User: How does a minibinder grip a site where nonpolar side chains lie among arginines and exposed backbone? The target is a DUF1273 domain-containing protein from Actinomycetes.

Target: MTADLSPVRVGITGHIYLTPATERLVDDALRAELRRISDRPVRGVTCLAGGADQIFARAVLALGGAYEVILPAGDYRARAIRPADRAAFEDLLGRAVEVVHTGHPNAGTDAYVAANRLLLDRVQRLLAVWDGQPGCHAAATDRTVRMALRRGIPTTVLWPEGAQRAEVPPGG

Starting binder: GKELTPEEMDRLWDLQFDYATAVAKNKSEEEKERLYQEFLRELEAANPLQESIDHFFRPLDIFLAQQ

Backbone model:
């Protein structure tokens, strides 16, 4: 028996727009992977974006864990959290054991890069809910996976069979 | 061997990532082999110091072990 009883620190990155069927598949995959990573509840690190991040946060809590939230920007809720996700965002944020701010006032590439770097500085492993395609927006999942790879952070890519991204709303 | 330029590093990291992604996505054996050989060819052509070679393979091995 080791003397180190600290929880494994697990970060999340992943797609926001997932079909409802895919959200269920991702939830199952995240719970299975969290159990595989550790016999004990983990310490999660998340930005609480819609989709993968919020599914992860719920899975961590369901398995008896706790999580920290990184807020990329002062206007993050307004700029990045879909209206349909905001009630859940506020609830999950209120349940965080720690909230860390990047210090950026406004959302944008620099803010999201800072958040990704801060997340990776705080984790021992990364879970990526990612279809494997190159990103086409500033906070794309592929950028975080690439950074984790370069840093030697153990990263599991999760895209269950049958998973599909949902359509992204026009203009955004 | 030599120290890699920033441009050589970026190119090699792109090739490494393409291969890693192909493995994570369970692409065909043919595509994975093609990407791996492309990465190896570019790495060899850059004539890197052994430390630089290890710098690419150690993180790659860690990533692949998770898939």
């Amino acid at each position: 028996m080791t003397a180190d009883l600290s929880p494994v620190r697990v970060g999340i990155t992943g797609h926001i727009y997932l079909t409802p069927a895919t959200e269920r598949l991702v939830d199952d995959a995240l719970r299975a992977e969290l159990r595989r990573i550790s016999d004990r509840p983990v310490r999660g690190v998340t930005c609480l974006a819609g989709g993968a991040d919020q599914i992860f946060a719920r899975a961590v809590l369901a398995l008896g864990g706790a999580y920290e939230v990184i807020l990329p920007a002062g206007d993050y809720r307004a700029r990045a959290i879909r209206p349909a996700d905001r009630a859940a965002f506020e609830d999950l944020l209120g349940r965080a054991v720690e909230v860390v701010h990047t210090g950026h006032p406004n959302a944008g590439t620099d803010a999201y890069v800072a958040a990704n770097r801060l997340l990776l500085d705080r984790v021992q492993r990364l879970l990526a809910v990612w279809d494997g395609q190159p990103g086409c927006h500033a906070a794309a999942t592929d950028r975080t996976v690439r950074m984790a790879l370069r840093r030697g952070i153990p990263t599991t890519v999760l895209w269950p069979e049958g998973a599909q991204r949902a359509e992204v709303p026009p203009g955004g | 061997g030599k120290e890699l330029t920033p441009e050589e590093m970026d190119r090699l990291w792109d090739l490494q990532f393409d291969y890693a992604t192909a493995v994570a996505k369970n692409k065909s054996e043919e595509e994975k082999e093609r990407l791996y050989q492309e990465f190896l060819r570019e790495l060899e052509a850059a004539n890197p110091l052994q430390e630089s070679i290890d710098h690419f393979f150690r993180p790659l091995d860690i990533f692949l072990a998770q898939q």

Advisor: It has to cover nonpolar surface while leaving charged and polar groups with partners or water. This binder approaches with helices 1 and 3 and its terminal residue. All structures and binding effects here are computed estimates, with no experimental test.

User: Binder K25, in helix 1, touches target D131 and G132 and hydrogen-bonds to the D131 backbone. What does K25→N do?

Advisor: It is predicted to be neutral, so the starting design remains the running best. N25 only grazes target W130, D131 and G132, which suggests that the lysine's hydrogen bond adds little.

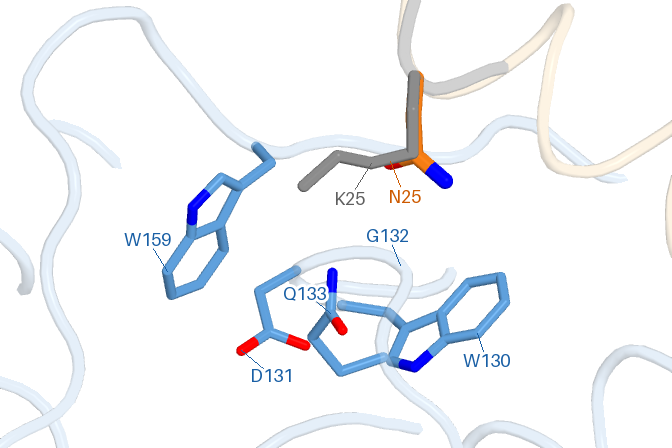
K25→N near target W130, D131 and G132, with the old side chain gray, the new one orange and target residues blue. Here and below, any dashes link polar atoms that lie close in one sampled model; the description keeps to bonds found in a majority of the models.

User: In helix 1, binder D14 forms a salt bridge with target R146, while F17 lies against target W130, V145, R146 and L149. What about D14→L with F17→Q?

Advisor: The pair gives a large predicted loss and is dropped. No reliable bound arrangement emerges. Losing either the charge pair or the buried ring could be responsible.

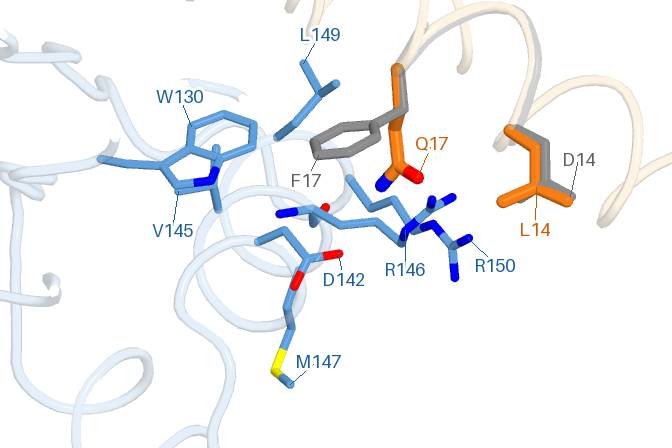
D14→L and F17→Q overlaid on the earlier pose, near target W130, V145, R146 and L149.

User: Binder A20, also in helix 1, just brushes target L149. And A20→E?

Advisor: Computed binding goes down sharply, so alanine stays. The binder has no dependable placement, perhaps because a larger, charged side chain fits poorly beside leucine.

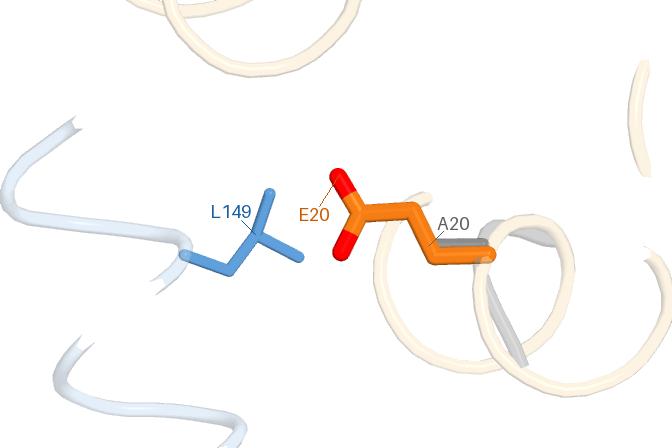
A20→E overlaid on the earlier pose, beside target L149.

User: Binder P59, in helix 3, rests on target L149. How does P59→A fare?

Advisor: It is predicted to be strongly deleterious and is discarded. The bound geometry is uncertain, but proline's ring may supply both nonpolar contact and a backbone shape that positions the helix.

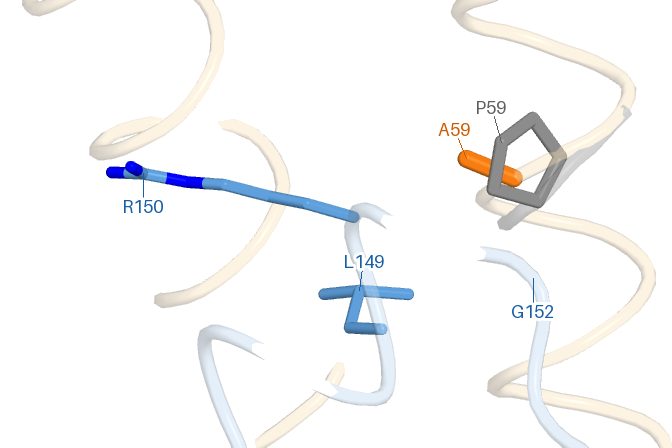
P59→A overlaid on the earlier pose, near target L149, R150 and G152.

User: The binder's terminal Q67 hydrogen-bonds to the backbone of target T155 and V157. What if Q67→H accompanies F17→N, at the ring contacting target W130 and L149?

Advisor: This variant is expected to be a much weaker binder, and neither edit is kept. No convincing complex forms in the prediction. Asparagine probably covers the nonpolar patch poorly, although histidine may also disrupt the backbone bonds.

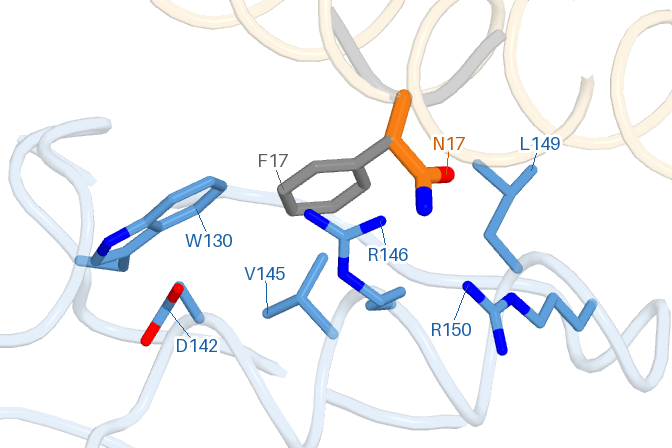
F17→N overlaid on the earlier pose, near target W130, V145, R146 and L149.

User: Back at binder K25, beside target D131 and G132, what does K25→F do?

Advisor: It brings a large predicted gain and becomes the running best. F25 gives up the hydrogen bond, still touches target D131 and G132, and adds W130, V157 and W159. Burying a ring against this nonpolar surface likely outweighs an exposed polar bond.

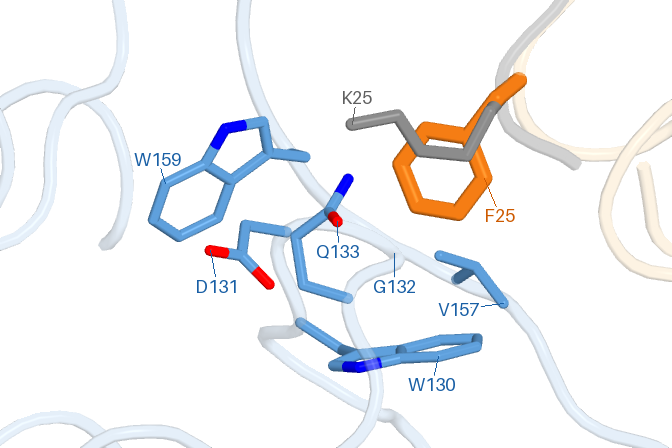
K25→F among target W130, D131, G132, V157 and W159.

User: Binder F17 and F25 both touch target W130, with F17 also reaching L149 and F25 reaching W159. What about F17→M with F25→Y?

Advisor: Computed binding goes down steeply, so both phenylalanines stay. Y25 hydrogen-bonds to the backbone of target W130 and G132 but loses W159, while binder M17 and Q16 both lose target L149. The new bonds apparently cannot repay the lost packing, though neither edit can be blamed alone.

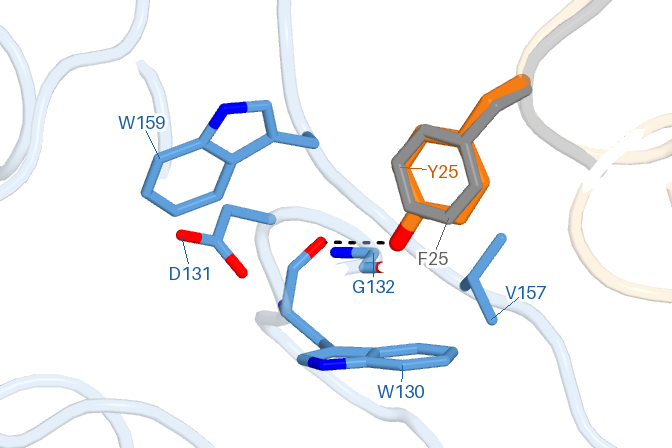
F25→Y near target W130, G132, V157 and W159.

User: Binder T21, in helix 1, contacts target W130, and binder I62, in helix 3, contacts target G152 and P154. How do T21→V and I62→T fare?

Advisor: Together they are predicted to be beneficial, and both enter the running best. V21 still meets W130, while T62 retains only P154. Replacing a hydroxyl with a methyl may suit the tryptophan, but the contacts do not establish the cause.

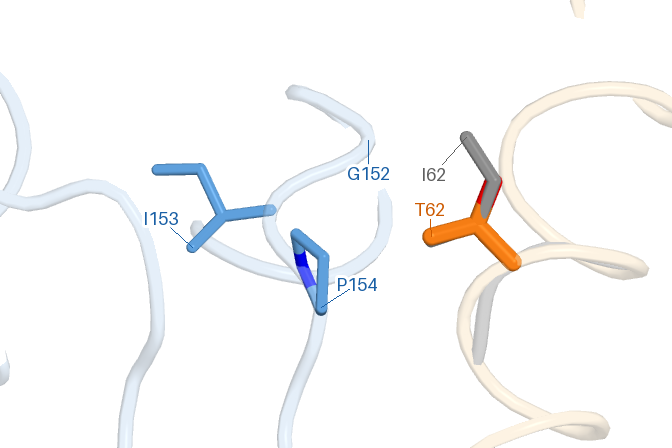
I62→T beside target G152, I153 and P154.

User: Binder F25 now touches target W130, D131, G132 and V157. And F25→L?

Advisor: That is a predicted loss, so F25 remains. Leucine keeps only D131, suggesting that this position needs the ring's reach and flat face as well as nonpolar character.

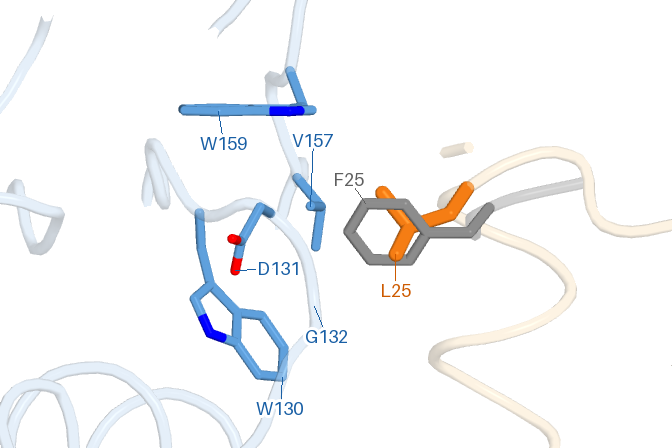
F25→L near target W130, D131, G132 and V157.

User: Binder W13, in helix 1, lies against target R150, and binder F63, in helix 3, against target L149, T155 and V157. What happens with W13→E and F63→I?

Advisor: The variant is expected to be a far weaker binder and is set aside. The binder shifts: E13 and D14 form salt bridges with target R150, and I63 gains a backbone hydrogen bond to target T155 but loses V157. Binder T62 also leaves target P154, and Q66 loses its bond to target R125. The new polar links seem a poor substitute for the original fit.

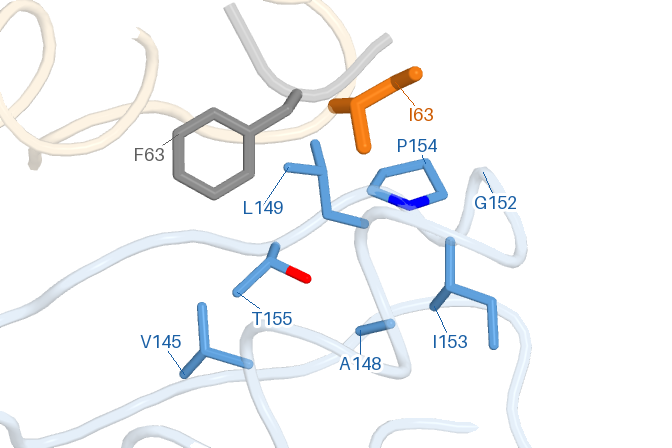
F63→I near target L149, G152 and T155.

User: What about F25→K with Q67→T, changing the binder's ring on target W130 and its bonding partner for the T155 and V157 backbone?

Advisor: A large predicted loss leaves the running best unchanged. K25 bonds to the target D131 backbone and touches V157, but leaves W130. T67 merely skims target R36 and R125, and binder Q66 loses its contacts. Both regions probably contribute.

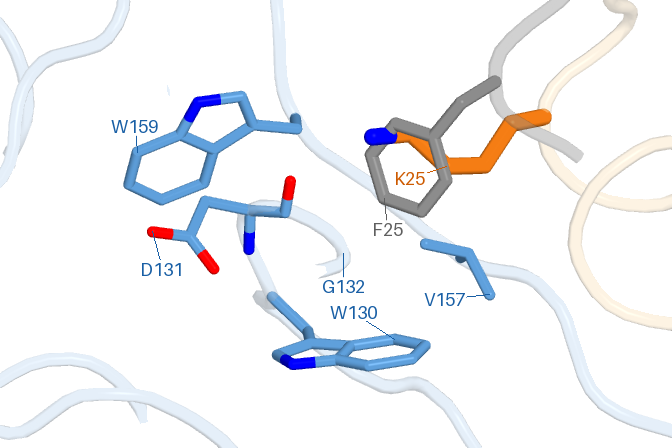
F25→K near target W130, D131 and V157.

User: Binder F17 and F63 share target L149, and also touch W130 and V157 respectively. How about F17→H with F63→Y?

Advisor: The pair is predicted to be highly deleterious and is not kept. There is no trustworthy pose to inspect. Both edits keep a ring but add polar atoms, which may be costly to bury here.

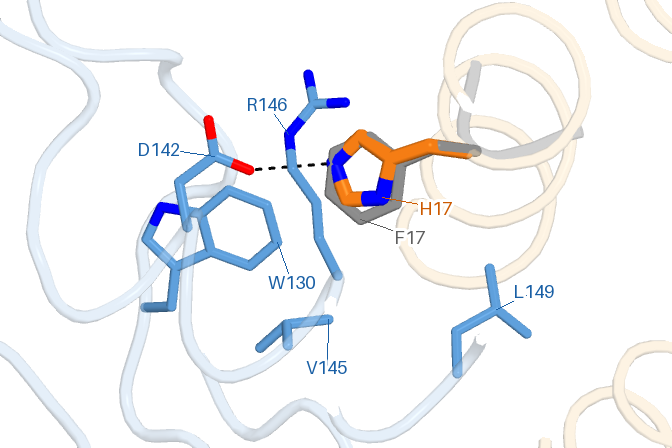
F17→H near target W130, V145, R146 and L149.

User: Binder Q16, in helix 1, touches target L149. Binder Q66, in helix 3, hydrogen-bonds to target R125 and touches P154 and T155. What do Q16→V and Q66→N do?

Advisor: Computed binding goes up, making this the running best. V16 hardly reaches L149, and N66 keeps R125 and P154 but lets go of T155. Elsewhere, binder D10 gains a salt bridge with target R150, and F25 regains target W159. The benefit may come from a subtle reseating of helix 1, with neither edit's share isolated.

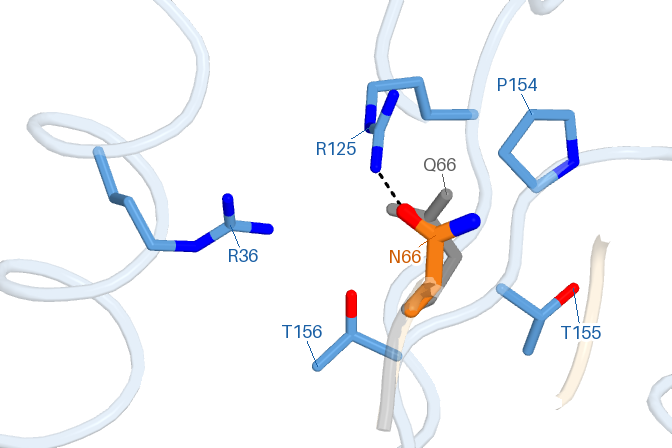
Q66→N near target R125, P154 and T155.

User: Binder N66 bonds to target R125, and Q67 to the target's T155 and V157 backbone. And N66→W with Q67→N?

Advisor: This variant is expected to be a weaker binder, so both edits are dropped. W66 lies against target R36, R125 and P154 without the hydrogen bond, while N67 keeps the backbone bonds. Tryptophan's bulk or asparagine's shorter reach might strain the fit.

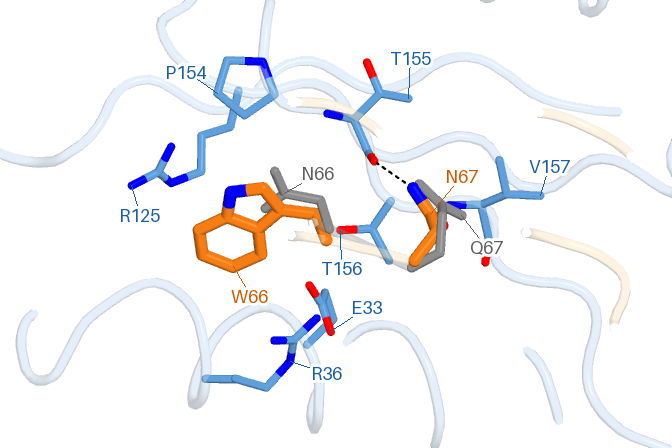
N66→W and Q67→N near target R36, R125, P154, T155 and V157.

User: What does N66→M do alone, at that same contact with target R125 and P154?

Advisor: Computed binding is essentially unchanged, and N66 stays. Methionine loses the R125 bond but touches target P154 and T155, so packing can apparently stand in for that bond.

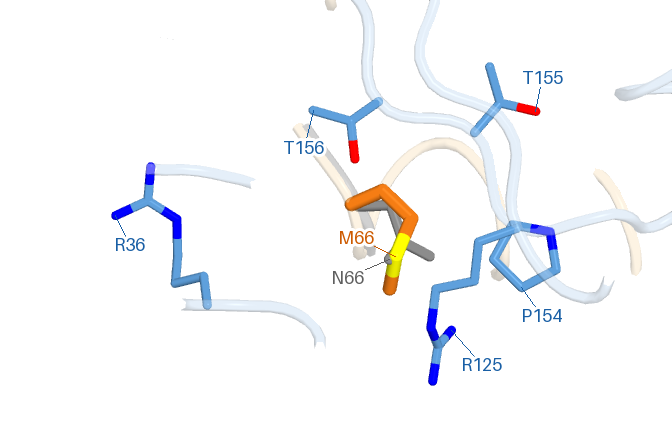
N66→M near target R125, P154 and T155.

User: Binder L60, in helix 3, grazes target L149, while Q67 holds the target's T155 and V157 backbone. What about L60→M with Q67→E?

Advisor: The predicted loss is large, and neither edit is kept. Neither new residue holds a stable target contact, and binder N66 trades target R125 and P154 for a backbone bond with V157. Glutamate lacks glutamine's side-chain hydrogen-bond donor, a plausible cause, although M60 may contribute.

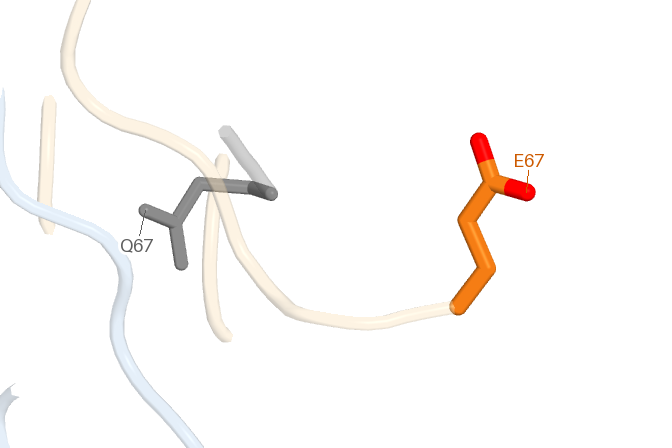
Q67→E with the old binder overlaid on the new pose and no target residue near enough to draw.

User: Which design is best overall, and what does this target want?

Advisor: The best carries Q16→V, T21→V, K25→F, I62→T and Q66→N. It shows a large predicted gain over the start, with a confidently modeled interface.

Final binder: GKELTPEEMDRLWDLVFDYAVAVAFNKSEEEKERLYQEFLRELEAANPLQESIDHFFRPLDTFLANQ

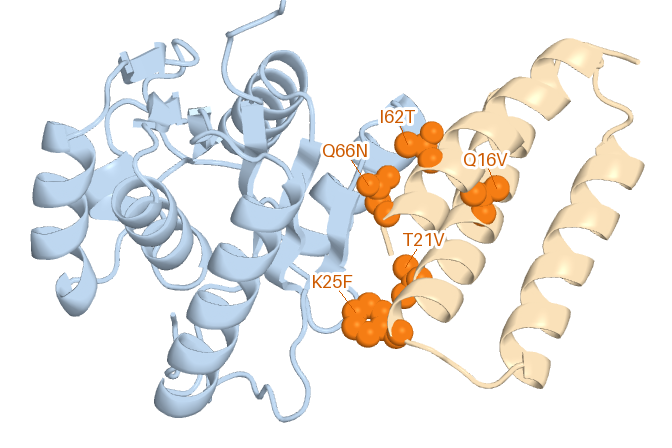
The final complex, with the target pale blue, the binder pale orange and side chains that differ from the start as orange spheres.

The predictions favor phenylalanines at binder positions 17, 25 and 63, covering target W130, V145, L149, V157 and W159. The evidence is clearest at 25, where lysine, asparagine and leucine fall short, whereas 17 and 63 change only in paired edits. Near target L149, they favor the binder's small A20 and rigid P59. V16, V21 and T62 have support only within paired edits.

Around this core, the favored design pairs binder D10 and D14 with target R150 and R146, rests W13 on target L149 and R150, and offers the Q67 amide to the target's strand backbone. Binder position 66 accepts asparagine or methionine. The predictions argue against adding charge or polarity to the core, removing the side-chain amide at 67, or trading aromatic packing for extra polar bonds.